The site on this HicB family protein poses a mixed chemical problem. A tryptophan on a strand and aliphatic side chains on a helix offer nonpolar surface, but they lie among acidic residues, lysines and backbone groups that give up water when covered. A binder must bury the first kind of surface while finding partners for the second.

Target sequence: MKTFTFKAVVEKDDGKWVAYVAELRDKGGATWGDTREEAIRNLEEVIRLLLEDMEECGELNLFEEKLRKKGVKISLEPFISVTV

The starting design is a 94-residue minibinder: SSFRNFFIRGSSSNFNIILSQYLILARIMKSSGSSEDSPEVRRFVKRFLRTLRRLLKRHGISAEDFLDEVEEGEGLPEDFKESLKEIIKKVIKQ

Modelled complex:
């Protein structure tokens, strides 16, 4: 069991809230919601789905190493960080 | 804004999640010059299908109910709706 910490960017756009994570940009680590909180919850689900898929495909360890080389903090439980 | 053209009033959280993931696939397909057989496109299609199946199972949503939400999505381009429905039907077949 591993926890990944990502900085999320959350921005209001045309009556919706867009949320994304730079480290997952090439894999679709972005979504939106009707409120800021919904966008964050939706992004958490997106990130979980992406990480679970990487684990199923045997790619999670390589992704983890890429994060460590960039100085991204890794813990044992999944969660998301939000910057305001 | 790459997402705003696909915002739908009253759409569910699960719909927004899947739609955002499909938009990434659609951009990959467009940048590949409509080459549906490229290894990159095939890889993203497979990942999208796995993600869709996992989301539907996790939330107890039938693929048929999700197709209804796509069809009811006012403001979505019709060719976009058709492409998304075809991919979702692959989940039903499995």
């Amino acid at each position: 069991m591993k926890t990944f910490t990502f900085k999320a960017v959350v921005e209001k756009d045309d009556g919706k809230w867009v949320a994304y994570v730079a480290e997952l940009r090439d894999k679709g680590g972005a979504t939106w919601g009707d409120t800021r909180e919904e966008a964050i919850r939706n992004l958490e689900e997106v990130i979980r789905l992406l990480l679970e898929d990487m684990e199923e495909c045997g790619e999670l360890n390589l992704f983890e190493e890429k994060l460590r080389k960039k100085g991204v903090k890794i813990s044992l439980e999944p969660f998301i960080s939000v910057t305001v | 804004s790459s997402f705003r053209n696909f915002f739908i009033r009253g759409s569910s959280s699960n719909f927004n999640i899947i739609l955002s993931q499909y938009l990434i696939l659609a951009r990959i397909m467009k940048s590949s010059g409509s080459s549906e057989d490229s290894p990159e496109v095939r890889r993203f299609v497979k990942r999208f299908l796995r993600t869709l199946r996992r989301l539907l199972k996790r939330h107890g949503i039938s693929a048929e109910d999700f197709l209804d939400e796509v069809e009811e999505g006012e403001g979505l381009p019709e060719d976009f709706k058709e492409s998304l429905k075809e991919i979702i039907k692959k989940v039903i077949k499995q």

All structures and binding effects described here are computed rather than measured. Each variant mutates the running best, initially the starting design.

## Variant 1: I8F

The predicted effect of I8F on binding is strongly detrimental. Ile8, in the binder's N-terminal loop, makes a backbone hydrogen bond to target Lys16, whereas Phe8 only grazes that residue. The bulkier ring may shift the loop out of position.

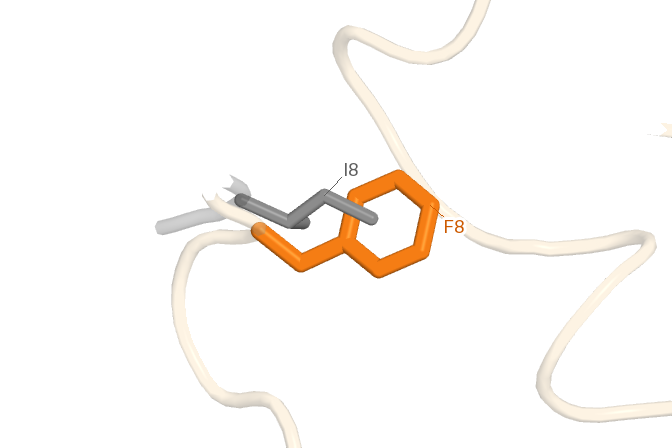
The I8F site, with the old side chain gray and the new one orange; target residues, in close-ups that include them, are blue. Each close-up shows one of several predicted models, with close polar atoms joined by dashes; a bond that most other predictions lack is treated as absent in the text.

## Variant 2: F3V

In terms of predicted binding, F3V is a large step backward from the running best. Phe3 in the binder's loop rests against target Val18, Ala30, Thr31 and Trp32. Valine keeps no lasting contact, probably because it is too short to span this strand surface.

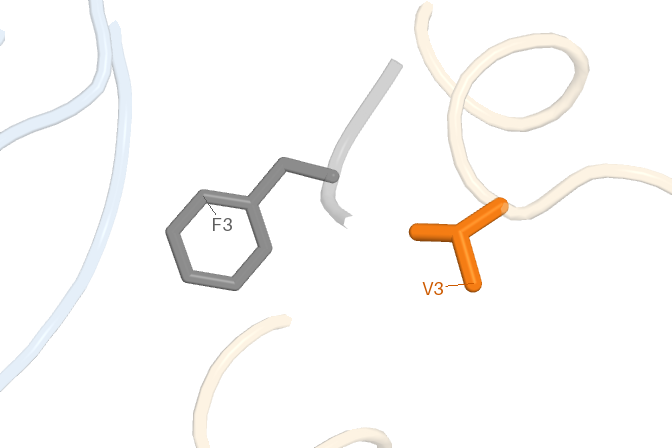
F3V, with the old binder superimposed on the new pose.

## Variant 3: N16S, I17L, R50K

Compared with the running best, N16S, I17L and R50K together produce much looser predicted binding. In binder helix 1, Asn16 hydrogen-bonds to target Thr31 and Trp32, and Ile17 fits against target Asn42, Glu45 and Val46. Arg50, in binder helix 2, forms a salt bridge with target Asp53. The variant cannot be placed reliably on the target, and no single mutation can be blamed.

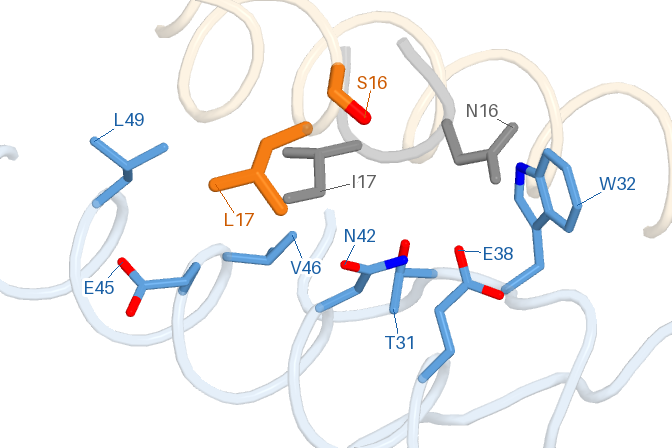
I17L and N16S beside target Thr31, Trp32, Asn42, Glu45 and Val46.

## Variant 4: H59P

The computed effect of H59P is severely detrimental. His59, in binder helix 2, hydrogen-bonds to target Glu45. Proline cannot offer that side-chain bond and may distort the helix, although the variant's binding geometry is too uncertain to confirm this.

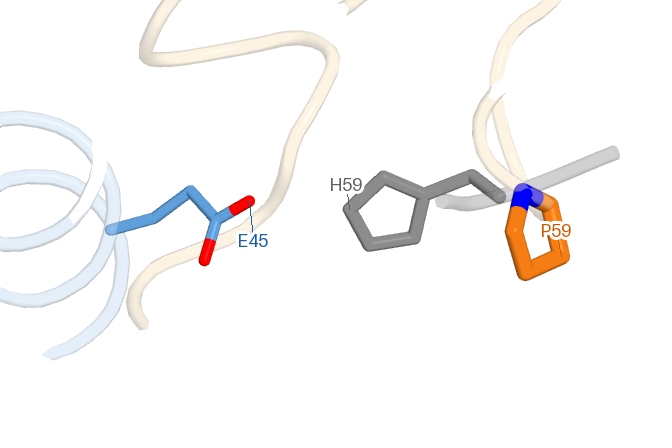
H59P near target Glu45, with the variant superimposed on the earlier pose.

## Variant 5: S13T

For modelled binding, S13T is a major step backward. Ser13, in binder helix 1, hydrogen-bonds to target Glu38 and Asn42. Threonine retains a hydroxyl, so its branching methyl group may be the difficulty, but no dependable model of the complex emerges to test that idea.

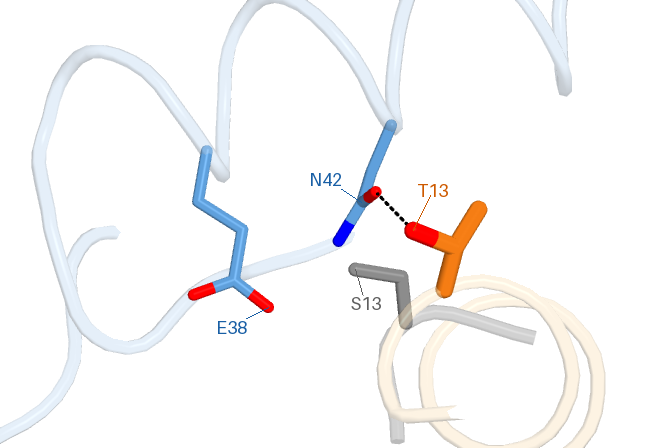
S13T beside target Glu38 and Asn42.

## Variant 6: R58G

R58G produces predicted binding roughly equivalent to that of the running best and is not kept. Arg58, in binder helix 2, forms salt bridges with target Glu45 and Glu52 but also lies against target Arg48. Glycine removes attraction and like-charge repulsion together, and the two may offset each other.

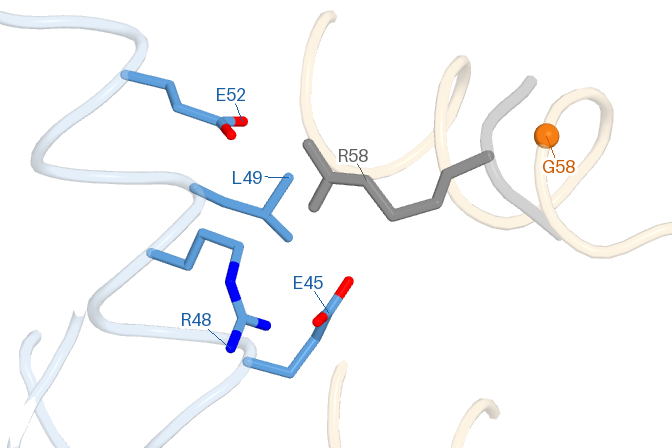
R58G with target Glu45, Arg48, Leu49 and Glu52.

## Variant 7: I8D, S11A, S13Y

The combined effect of I8D, S11A and S13Y is predicted to be strongly detrimental. Binder Asp8 loses the backbone bond to target Lys16, and binder Tyr13 merely leans on target Asn42, without serine's hydrogen bonds. Loop position 11 has no persistent contact before or after. Binder Phe3 also loses much of its packing, so several losses may contribute.

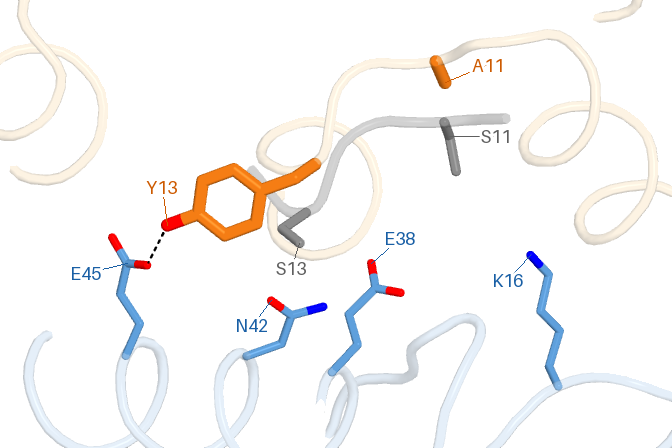
S13Y and S11A with target Lys16, Glu38, Asn42 and Glu45.

## Variant 8: I24F

In terms of predicted binding, I24F is a large improvement and becomes the running best. Ile24, in binder helix 1, reaches only Gly28 of a target loop, whereas Phe24 covers Asp26 and Lys27 of that loop as well. A flat ring plausibly suits the backbone and methylene groups that even charged residues present.

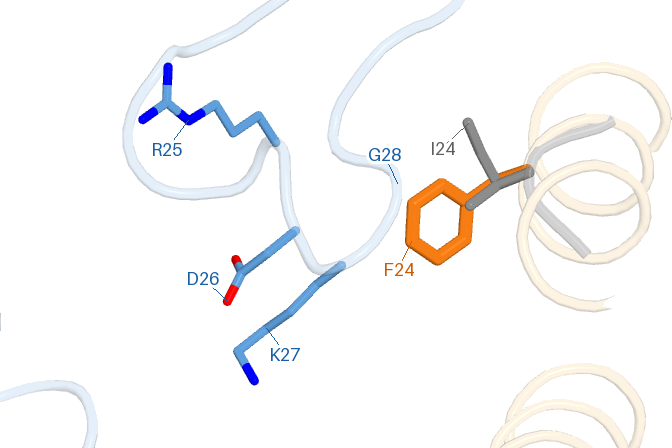
I24F beside target Arg25, Asp26, Lys27 and Gly28.

## Variant 9: F7Y, I8L, F24W

F7Y, I8L and F24W produce far looser modelled binding than the running best. In the binder's loop, Tyr7 gives up phenylalanine's packing against target Lys16 and Trp32, while Leu8 trades the backbone bond to Lys16 for contact with Trp32. Binder Trp24 covers the same residues as Phe24, which suggests, without proving, that the trouble lies in the loop.

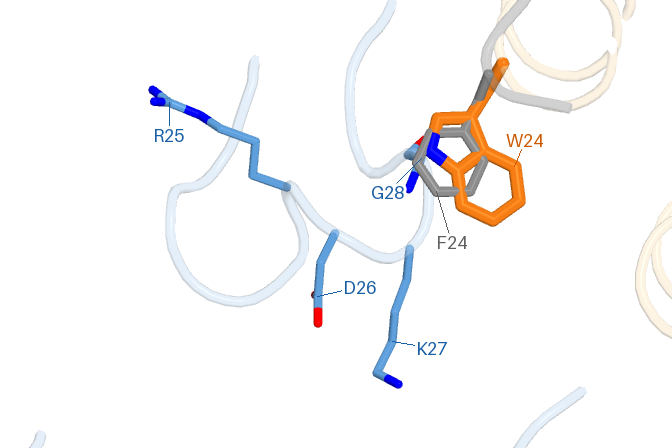
F24W beside target Arg25, Asp26, Lys27 and Gly28.

## Variant 10: F3D, N16Q, F24M

The expected effect of F3D, N16Q and F24M is highly detrimental. Binder Asp3 leaves the strand patch, whose nonpolar surface probably suits a carboxylate poorly. Binder Gln16 still touches target Trp32 but hydrogen-bonds to Asn42 instead of Thr31 and Trp32, and binder Met24 reaches only target Gly28. Their individual costs cannot be separated.

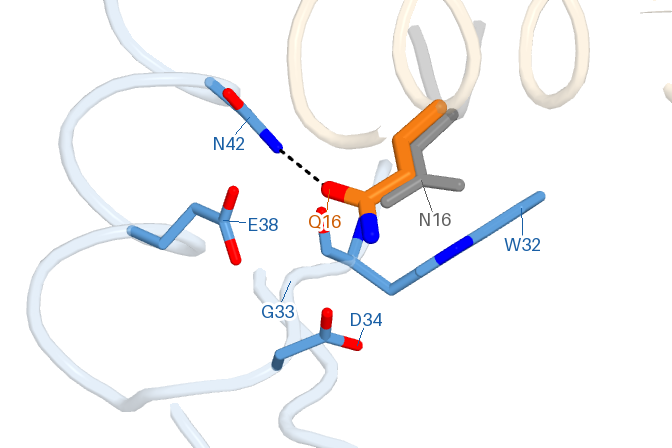
N16Q with target Trp32, Gly33, Asp34, Glu38 and Asn42.

## Variant 11: H59K

In computed binding, H59K is a step backward. The binder's histidine hydrogen-bonds to target Glu45, but lysine scarcely meets it. A complementary charge on a flexible chain seems a poor substitute for a well-placed bond.

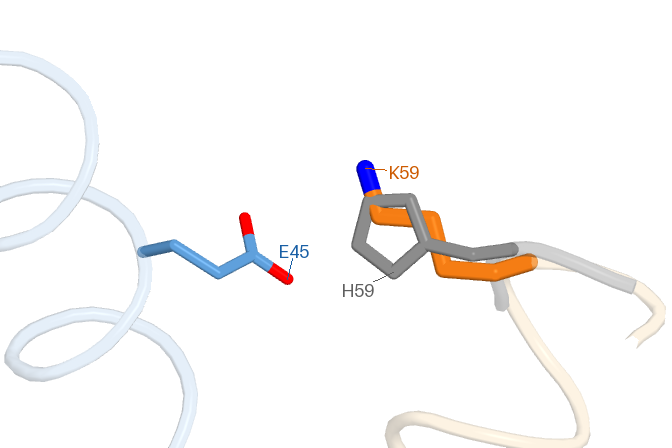
H59K beside target Glu45.

## Variant 12: N5G, K57R, F66V

N5G, K57R and F66V produce tighter predicted binding, and all three join I24F in the running best. They lie in the binder's loop, helix 2 and helix 3, respectively, and none touches the target consistently before or after. Binder Gln21 gains a hydrogen bond to the backbone of target Ala30, but contacts at the mutated sites do not explain the gain.

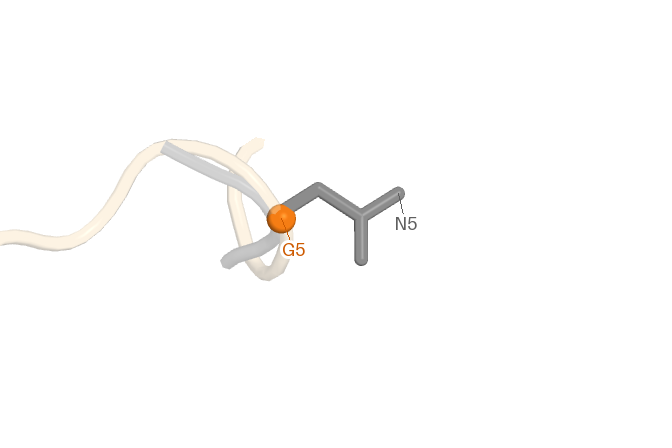
The binder around N5G.

## Variant 13: F44Y

The predicted effect of F44Y is about neutral, and Phe44 stays. Either ring, projecting from binder helix 2, only brushes target Asp26, so the added hydroxyl appears to find no useful partner.

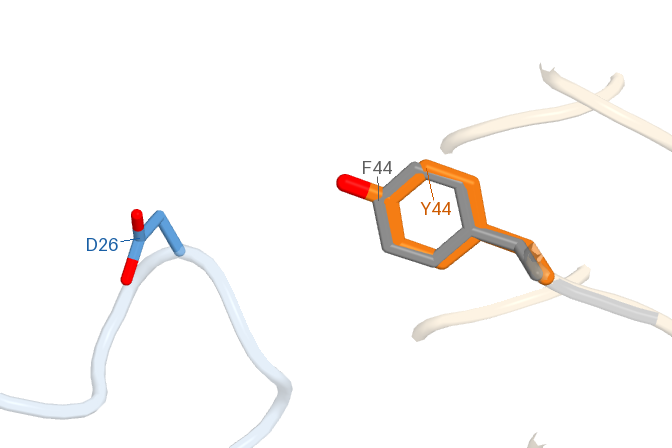
F44Y near target Asp26.

## Variant 14: F15M

For modelled binding, F15M is neither a clear gain nor a clear loss and is not adopted. Neither side chain at this position in binder helix 1 engages the target, which probably explains the tolerance.

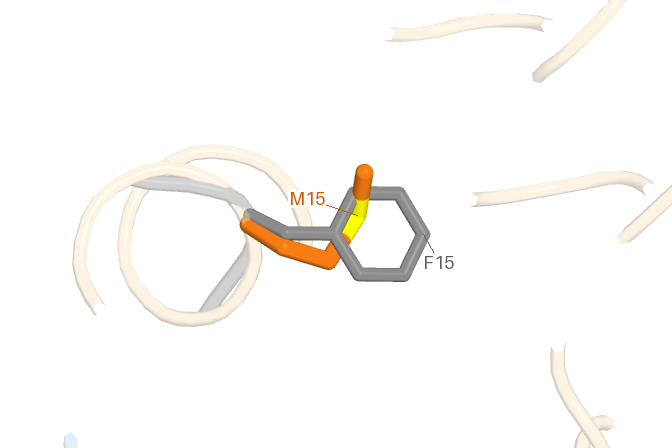
The binder around F15M.

## Variant 15: L19E

L19E produces much looser computed binding than the running best. Leu19, in binder helix 1, lies against target Trp32, and so does the glutamate. The likely cost is stripping water from a charge beside an aromatic ring. Binder Arg4 also loses its salt bridge to target Asp13.

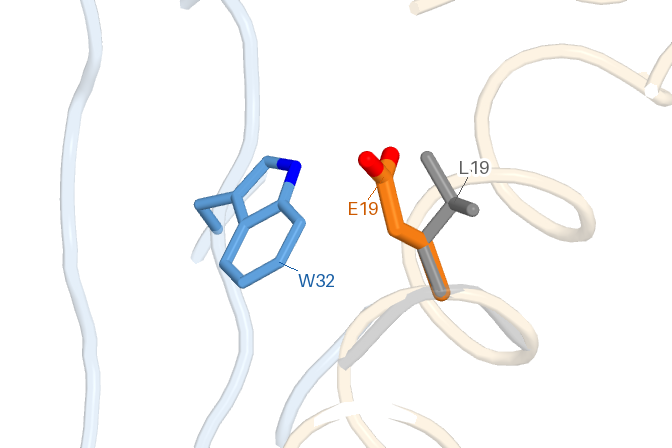
L19E beside target Trp32.

## Variant 16: F7Y, L19Q, F24I

The predicted effect of F7Y, L19Q and F24I is strongly detrimental. Binder Tyr7 broadens its packing and adds a hydrogen bond to target Asp13. However, binder Gln19 sets a polar amide against target Trp32, and binder Ile24 touches target Gly28 and Ala30 while abandoning Asp26 and Lys27. The earlier single mutations at positions 19 and 24 make both plausible contributors.

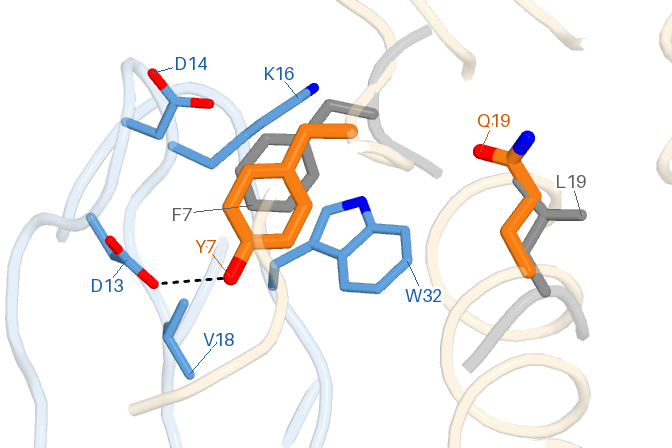
F7Y and L19Q with target Asp13, Asp14, Lys16, Val18 and Trp32.

## Variant 17: S13P

In terms of predicted binding, S13P is about level with the running best, and Ser13 stays. Proline replaces serine's hydrogen bonds with packing against target Glu38 and a backbone bond to target Asn42. Since threonine fares badly here, shape and backbone geometry seem to matter more than the hydroxyl.

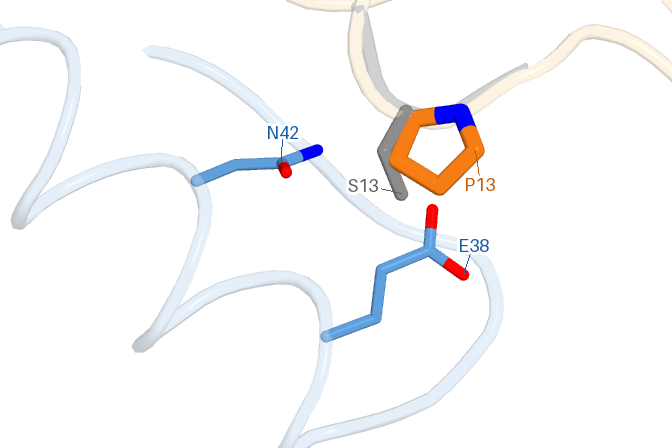
S13P beside target Glu38 and Asn42.

## What the target asks of a binder

The best design overall carries N5G, I24F, K57R and F66V, and is predicted to bind far better than the starting design.

Final sequence: SSFRGFFIRGSSSNFNIILSQYLFLARIMKSSGSSEDSPEVRRFVKRFLRTLRRLLRRHGISAEDVLDEVEEGEGLPEDFKESLKEIIKKVIKQ

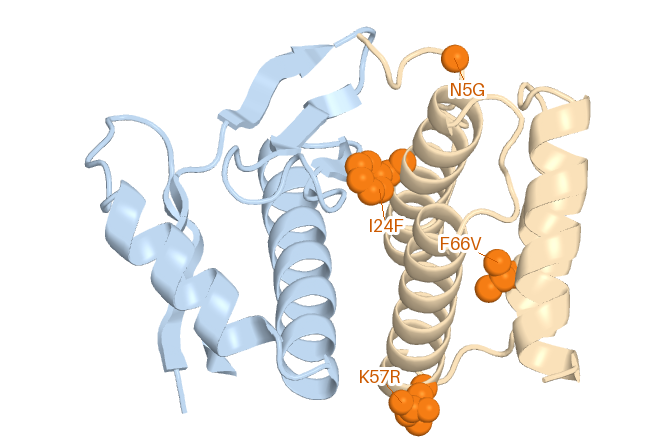
The final complex, with the target pale blue, the binder pale orange and side chains that differ from the start as orange spheres.

The predictions favor phenylalanine at binder position 3, across the target's strands, and at position 24, over the target loop from Asp26 to Gly28. They also favor nonpolar leucine at binder position 19 against target Trp32. Around this packing, they prefer binder Ile8 with its backbone bond to target Lys16, serine or proline at position 13, and histidine at position 59 facing target Glu45. Binder Phe7, Asn16 and Ile17 also sit in the interface, though none is varied alone. Arginines on binder helix 2 complement the target's acidic helix, but Arg58 appears dispensable.

The predictions disfavor shrinking the rings at binder positions 3 and 24, placing a negative charge against target Trp32, and introducing phenylalanine at position 8, threonine at 13, or proline or lysine at 59.